# Mutating a nanobody against a Pedobacter MerR family regulator

The target is a MerR family transcriptional regulator from Pedobacter, possibly just one domain of the full protein. The site in question is mostly helical, mixing charged and hydrophobic side chains, with some loop residues alongside.

Target sequence: MENENLVLIAKFCLHYGVEPSFISALHDFGLISRLEIYQEHYLSVDDIRDVERMARLHYDLGINLEGIDAIATLLKQIDVLQQELMVAKNGLISFAPPAAGDDHNQINP

The starting binder was a 122-residue nanobody that could not be placed reliably on the target.

Starting nanobody: QVQLAESGGGLVQAGGSLRLSCAASGRNFGTYLMGWFRQAPGKERDFVAGITGILGNTYYADSVKGRFTITRDNYKNTLYLQMDSLKPEDTAVYYCKGNSVRAFSGRKYDVWGQGTLVTVSS

In silico complex, binder last:
Amino acid sequence: MENENLVLIAKFCLHYGVEPSFISALHDFGLISRLEIYQEHYLSVDDIRDVERMARLHYDLGINLEGIDAIATLLKQIDVLQQELMVAKNGLISFAPPAAGDDHNQINP
Amino acid sequence: QVQLAESGGGLVQAGGSLRLSCAASGRNFGTYLMGWFRQAPGKERDFVAGITGILGNTYYADSVKGRFTITRDNYKNTLYLQMDSLKPEDTAVYYCKGNSVRAFSGRKYDVWGQGTLVTVSS
Repeated sequence: MENENLVLIAKFCLHYGVEPSFISALHDFGLISRLEIYQEHYLSVDDIRDVERMARLHYDLGINLEGIDAIATLLKQIDVLQQELMVAKNGLISFAPPAAGDDHNQINP
Repeated sequence: QVQLAESGGGLVQAGGSLRLSCAASGRNFGTYLMGWFRQAPGKERDFVAGITGILGNTYYADSVKGRFTITRDNYKNTLYLQMDSLKPEDTAVYYCKGNSVRAFSGRKYDVWGQGTLVTVSS
């Protein structure tokens, strides 16, 4: 059951100097997912880079969580708009599932 | 983590109507590319209908154009599929799909619901 794609939040916070309350706030805002396994809380490895970038915005630049949420939302909108433009220009629909093998390397836990 | 849950499937006579719902958890539902797929017994999972997140453009498989309508309600975080003039060949398990992206990396991933069975009898 242990997954090499999970990191214990307590160890992450100790190693990177991040307050556990910051991780909880990110989770409460819906900016990250948190997994509970045997009463311990974990981050997906996929979320680590996002948490690192959000921590830099918060601790280094003084951006509050509302600002981080706005930045994350705008970045998602840019990516989605680029995708929708590709569909409109080419007439292709990106809704078709990718070849089944693409999701076999599951990034999602 | 994003989760999708379909509902509204069931048994209906040919010519009848059903409305499927797909409830999405999480924030920013309005930016997701959402779609419905179906899988009949012994067949591959096929595209039915899709709706883009920001522009709201809709797309339909030829076999359902004019009979099915995809909509979304971003206040309720819900995707709908209105199915009218149902035919026996519409019998399948219907799946809700959403595309998500990581906020900072932009990496894409898909999420799927568990499916809801629609049976259309003659």

Residues are numbered sequentially along each chain, without an antibody numbering scheme. All structures here were computer models, and every effect on binding was predicted from them rather than measured. At each step a script mutated the parent sequence, meaning the best design up to that point. Mutations always refer to the nanobody.

Step 1. R102→K, R107→I and K108→R, all in CDR3, came out ahead in the prediction and gave a new parent sequence. The nanobody now had a defined position. Its K102 lay against target D46 and formed a salt bridge with D47, while its I107 also rested on D46. Nanobody R108 paired with target D79 and leaned on Q83. Positive side chains suit these acidic residues, though no single mutation can take the credit.

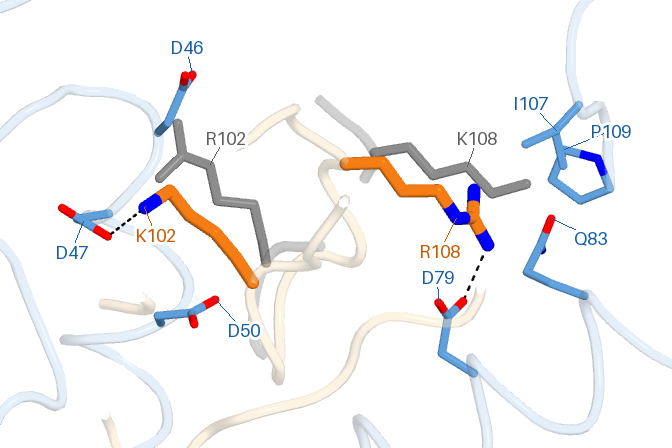
R102→K and K108→R near target D46, D47, D79 and Q83, with old side chains in gray, new ones in orange and target residues in blue. These views use one predicted model apiece and draw its polar contacts as dashes; the discussion ignores those that don't recur across predictions.

Step 2. G56→R in CDR2, with the reversions K102→R and I107→R, was predicted to impair binding. Nanobody R102 kept the lysine's contacts, R107 formed a salt bridge with target D46, and R56 only grazed target E84. However, the binder moved, its Y32 left target V80 and Q83, and its Q1 lost a backbone hydrogen bond to target G30. The extra charge pair apparently did not compensate.

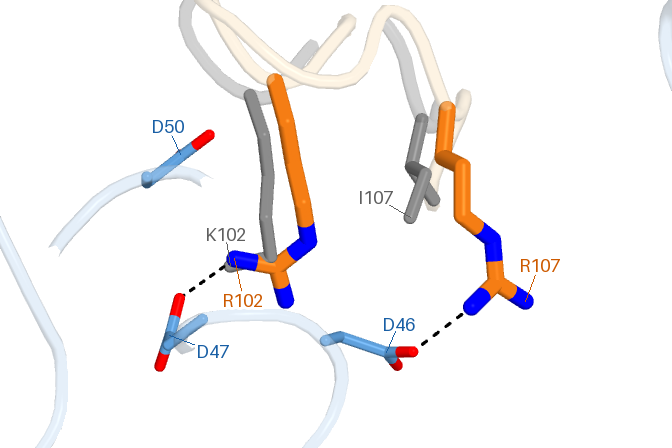
K102→R and I107→R with target D46, D47 and D50.

Step 3. N28→D in CDR1 and I54→T in CDR2 left the prediction about level, so the parent sequence stayed. The aspartate traded a backbone hydrogen bond to target K76 for a salt bridge. The smaller threonine still touched target L81 and hydrogen-bonded to E84 through its backbone, but gave up isoleucine's packing against V80 and E84. Gains and losses may have cancelled as the binder shifted.

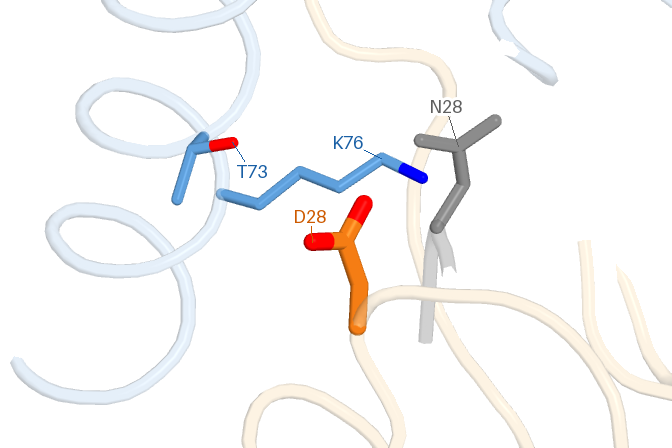
N28→D near target T73 and K76, with the old binder laid onto the new pose.

Step 4. G53→S in CDR2 and S100→A in CDR3 made little difference to predicted binding and were not kept. Serine added a hydrogen bond to target E84 beside the existing backbone one, while alanine dropped a marginal contact with target K76. The nanobody's Q1 and Y32 contacts also disappeared, so the added bond came with no net benefit.

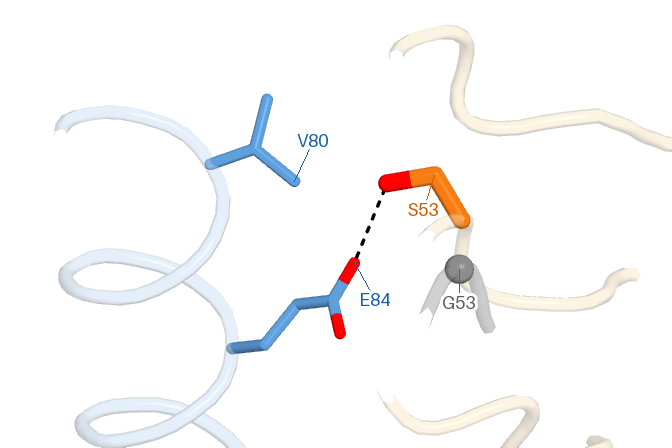
G53→S beside target V80 and E84.

Step 5. With R27→T in CDR1 and K102→Y, the design roughly tied with the parent sequence, which was retained. Both mutations removed salt bridges, to target D69 and D47 respectively, and nanobody S105 lost its hydrogen bond to target D50. The tyrosine spread across target D46, D47 and D50, so its broader surface may have made up for the lost charge pairing.

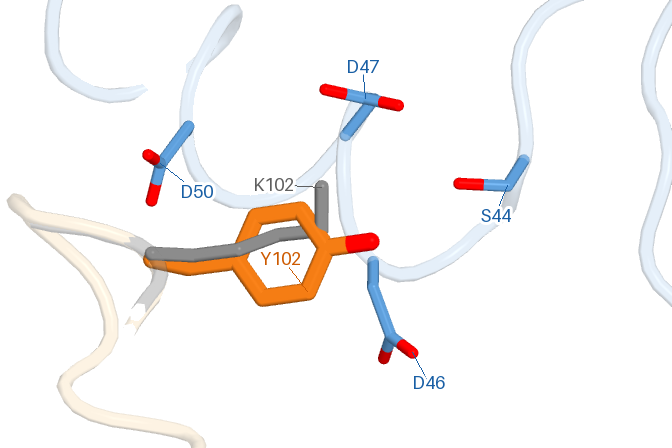
K102→Y with target D46, D47 and D50.

Step 6. G53→A alone was predicted to improve binding and entered the parent sequence. The backbone hydrogen bond to target E84 persisted, while the binder shifted and shed its Q1 and Y32 contacts. Those changes do not explain the gain. One possibility is that alanine, being less flexible than glycine, steadied CDR2.

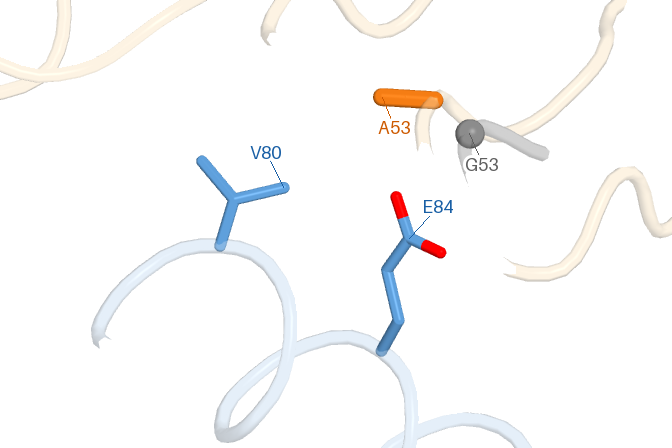
G53→A next to target V80 and E84.

Step 7. G56→R, I107→R and R108→K together fell behind in the prediction. Nanobody position 56 lost its faint contact with target E84, and R107 lay against target D46 without a salt bridge. The lysine at 108 met target H104 instead of brushing Q83, and nanobody K102 slipped off target D46. The first two mutations had also appeared together in step 2, so suspicion falls on both without separating them.

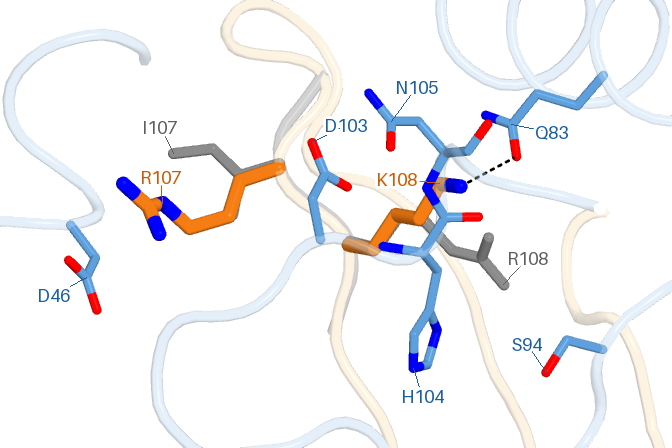
R108→K and I107→R with target D46, Q83 and H104.

Step 8. I54→L and the CDR3 mutation F104→R were predicted to impair binding severely. Nanobody F104 had nestled among target D50, R53, M54, L57 and L75, with a backbone hydrogen bond to D50. Of these, arginine packed against only L75. It formed a salt bridge with target D79 but also sat near the like charge of R53. Leucine preserved most of the contacts at nanobody position 54, so losing the ring from a largely hydrophobic pocket is the likelier cause.

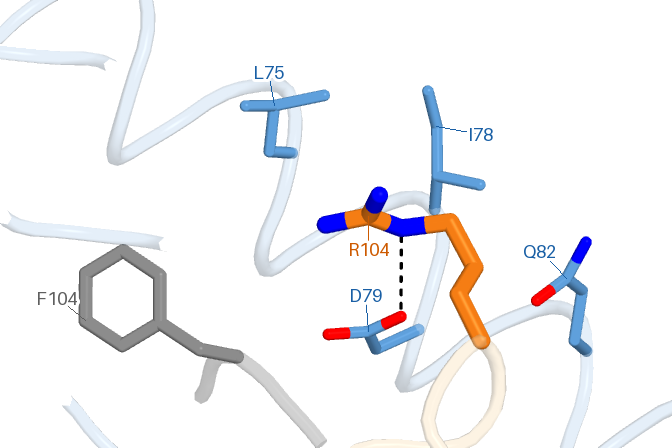
F104→R near target L75 and D79, with the old binder laid onto the new pose.

Step 9. A103→V, a single CDR3 mutation, came out behind in the prediction. Valine added target L75 to alanine's contacts with A72 and K76, but the backbone hydrogen bond to D50 went, and nanobody V101 came away from target K76. The branched side chain may have fitted awkwardly and displaced the loop, although the contacts alone do not settle this.

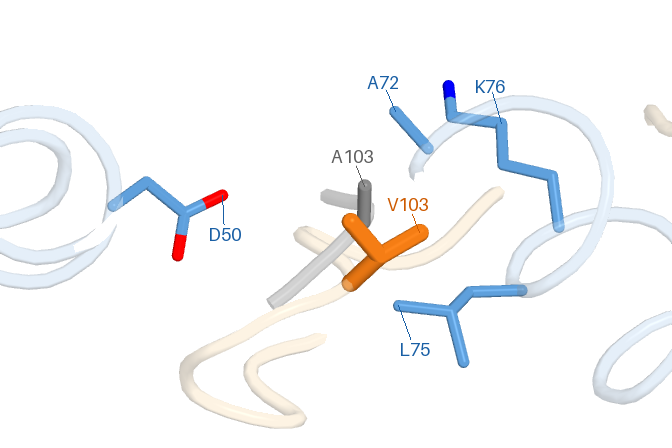
A103→V among target D50, A72, L75 and K76.

Step 10. The CDR2 pair T52→R and Y59→F moved ahead in the prediction and was carried forward. Threonine had simply rested against target E84, whereas arginine formed a salt bridge with it and also reached V87. Position 59 lost only glancing contacts with target V87 and F95. The binder shifted, bringing its F29 onto target T73 and Q77 and its Y32 onto V80, while its A53 lost the bond to E84. The salt bridge is a plausible contributor, but was not tested alone.

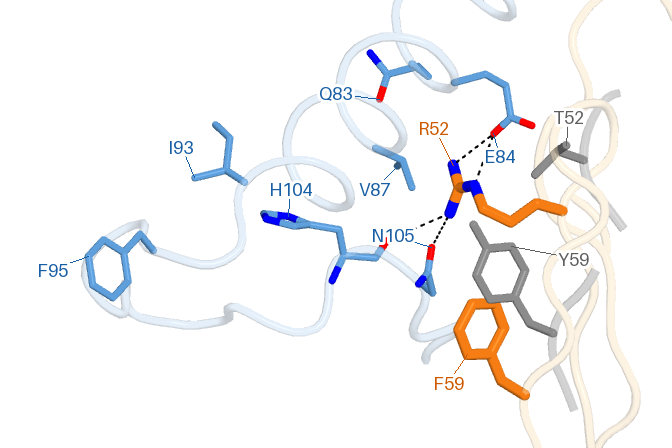
T52→R and Y59→F with target E84, V87 and F95.

Step 11. L55→R and F59→P, both in CDR2, landed far behind in the prediction. Leucine had covered target E84, V87 and A88 and made a backbone hydrogen bond to E84. Arginine merely skimmed that glutamate, suggesting that a nearby acid does not make a hydrophobic spot suitable for a charge. Proline touched target F95, but may also have distorted the nanobody's backbone.

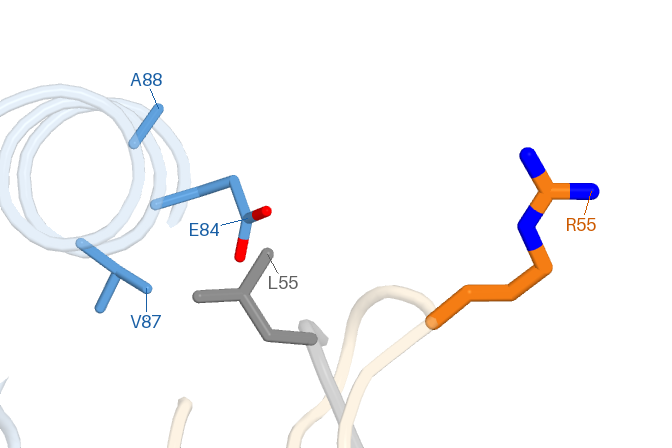
L55→R near target E84, V87 and A88.

Step 12. Predicted binding weakened with L33→I in CDR1 plus K102→R and D110→E in CDR3. Position 33 still touched target I107, and position 110 remained without a lasting contact. Arginine kept the salt bridge to target D47 and added a hydrogen bond to the backbone of D46. Elsewhere, nanobody F29 left target Q77 and nanobody Y32 left target E84, but nothing clearly identifies the responsible mutation.

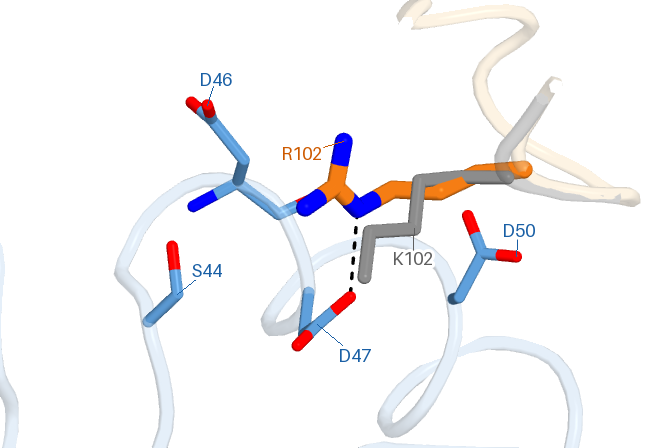
K102→R with target D46, D47 and D50.

Step 13. I54→S and F104→N were predicted to impair binding greatly, and the nanobody could no longer be placed reliably. Its I54 had covered target V80, L81 and E84, while its F104 had filled the pocket around target M54, L57, I71, A72 and L75. Small polar side chains probably could not replace either hydrophobic contact.

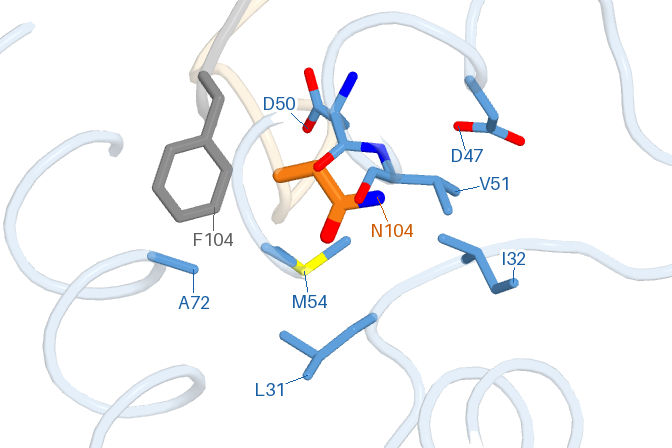
F104→N near target D50, M54 and A72, with the variant laid onto the earlier design's pose.

Step 14. On its own, R27→I came out behind in the prediction. Arginine had made a salt bridge with target D69 and a hydrogen bond to T73. Isoleucine can make neither and found no stable partner. These polar contacts probably helped here, although the tie in step 5 suggests their loss can be absorbed in another context.

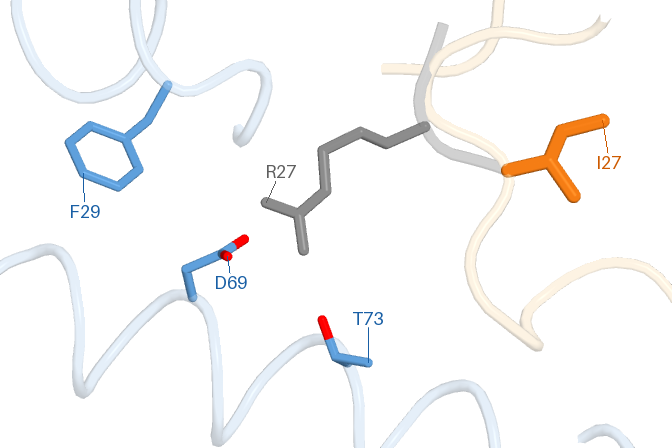
R27→I near target D69 and T73.

Step 15. The lone CDR1 mutation F29→H was predicted to impair binding. Histidine touched target T73 and Q77 just as phenylalanine had, and nanobody Q1 even regained its bond to target G30. The contacts therefore offer no explanation, though a more polar ring might support the loop less well.

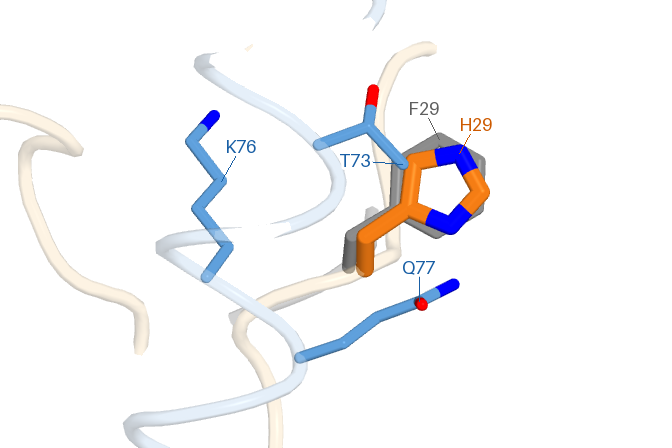
F29→H beside target T73 and Q77.

Step 16. A103→P and F104→W came out ahead in the prediction and joined the parent sequence. Tryptophan kept the phenylalanine's pocket contacts and its backbone hydrogen bond to target D50, perhaps filling the space more completely. Proline, like valine earlier, gained target L75 and lost its own bond to D50, so that trade cannot by itself explain either outcome. Proline may have stiffened the loop in a useful shape, but the two mutations were not separated.

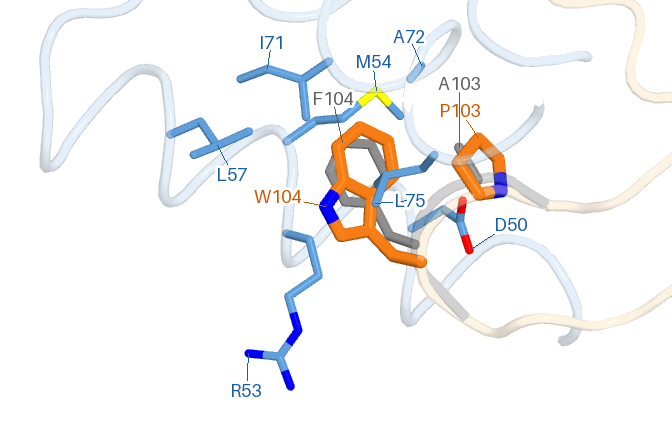
F104→W and A103→P with target D50, M54, L57, I71, A72 and L75.

Step 17. R52→Y and W104→Y trailed the parent sequence in the prediction. Tyrosine at 52 still lay against target E84 and V87, but lost the salt bridge to E84 and a hydrogen bond to the backbone of target H104. Tyrosine at 104 stayed in the pocket and added hydrogen bonds to the backbone of target I68 and A72. The lost charge pair or the cost of burying a hydroxyl could have outweighed those additions.

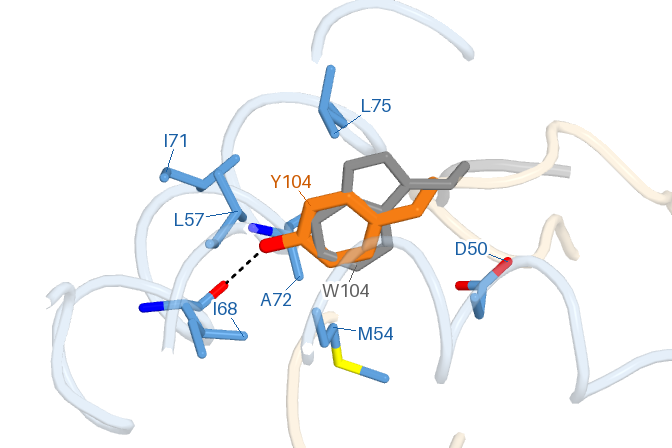
W104→Y among target M54, L57, I68, A72 and L75.

Step 18. K97→L, W104→M and S105→Y, all in CDR3, were predicted to impair binding sharply, leaving no trustworthy placement. Nanobody K97 had hydrogen-bonded to the backbone of target N108, and S105 had bonded to target D50 through both backbone and side chain. Methionine is hydrophobic but lacks tryptophan's broad, rigid ring, and tyrosine may have been too bulky for the serine's place. Any of the three could have contributed.

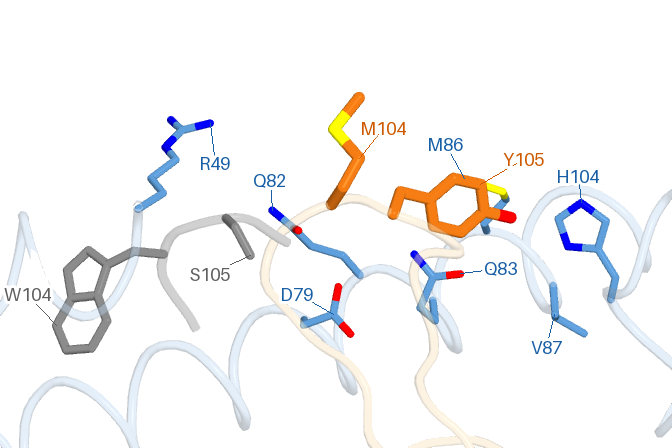
W104→M and S105→Y with target R49, D79 and Q83, the variant laid onto the earlier design's pose.

Step 19. Y32→A in CDR1, together with R52→Y and K97→L, finished behind in the prediction. Alanine still touched target V80, Q83 and E84, albeit with a much smaller side chain. Leucine exchanged the bond to target N108 for packing against target I107. As in step 17, tyrosine at 52 lost the E84 salt bridge and the H104 bond, which supports a role for arginine without isolating it.

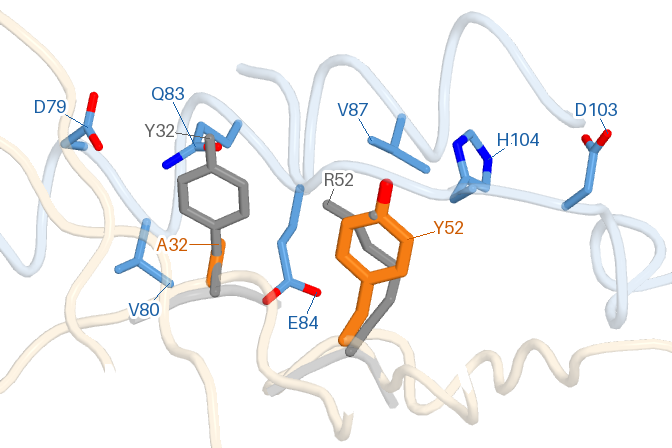
R52→Y and Y32→A with target V80, Q83, E84 and V87.

The best design overall came from step 16. It carried T52→R, G53→A, Y59→F, R102→K, A103→P, F104→W, R107→I and K108→R, had a confidently modelled interface, and came out far ahead of the start in the prediction.

Final nanobody: QVQLAESGGGLVQAGGSLRLSCAASGRNFGTYLMGWFRQAPGKERDFVAGIRAILGNTFYADSVKGRFTITRDNYKNTLYLQMDSLKPEDTAVYYCKGNSVKPWSGIRYDVWGQGTLVTVSS

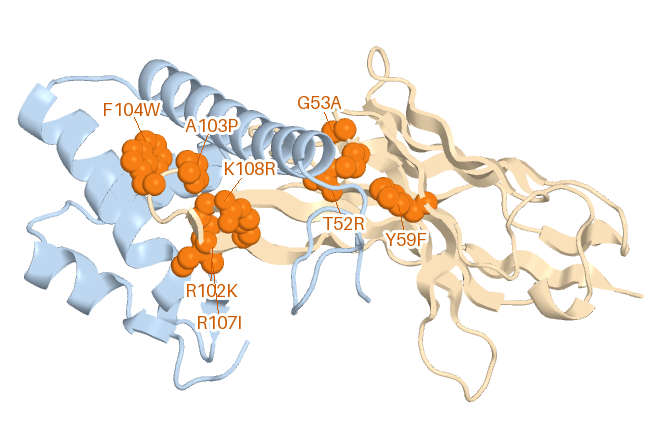
The whole final complex, with the target in pale blue, the binder in pale orange and side chains that differ from the start as orange spheres.

For this target, the predictions favored a large aromatic side chain at nanobody position 104, seated among target M54, L57, I71, A72 and L75. Tryptophan did best, with proline before it, and the neighboring S105 hydrogen-bonded to target D50. In CDR2, they favored alanine at 53 and hydrophobic I54 and L55 over target V80, L81, V87 and A88, with their backbones bonded to E84.

Around these contacts, the favored design placed positive charges opposite particular acids: nanobody R27 with target D69, R52 with E84, K102 with D47 and R108 with D79. Position 102 appeared tolerant of tyrosine too. Nanobody L33, F37, F47 and W112 lay against the target's tail at I107 to P109, though their contribution was never isolated.

The predictions argued against adding arginine indiscriminately, since variants that introduced it at nanobody positions 55, 56, 104 or 107 all fell behind, as did those with asparagine, methionine or tyrosine at 104. Those mutations always came with others. The clearest ones to avoid were R27→I, F29→H and A103→V, each predicted to impair binding on its own.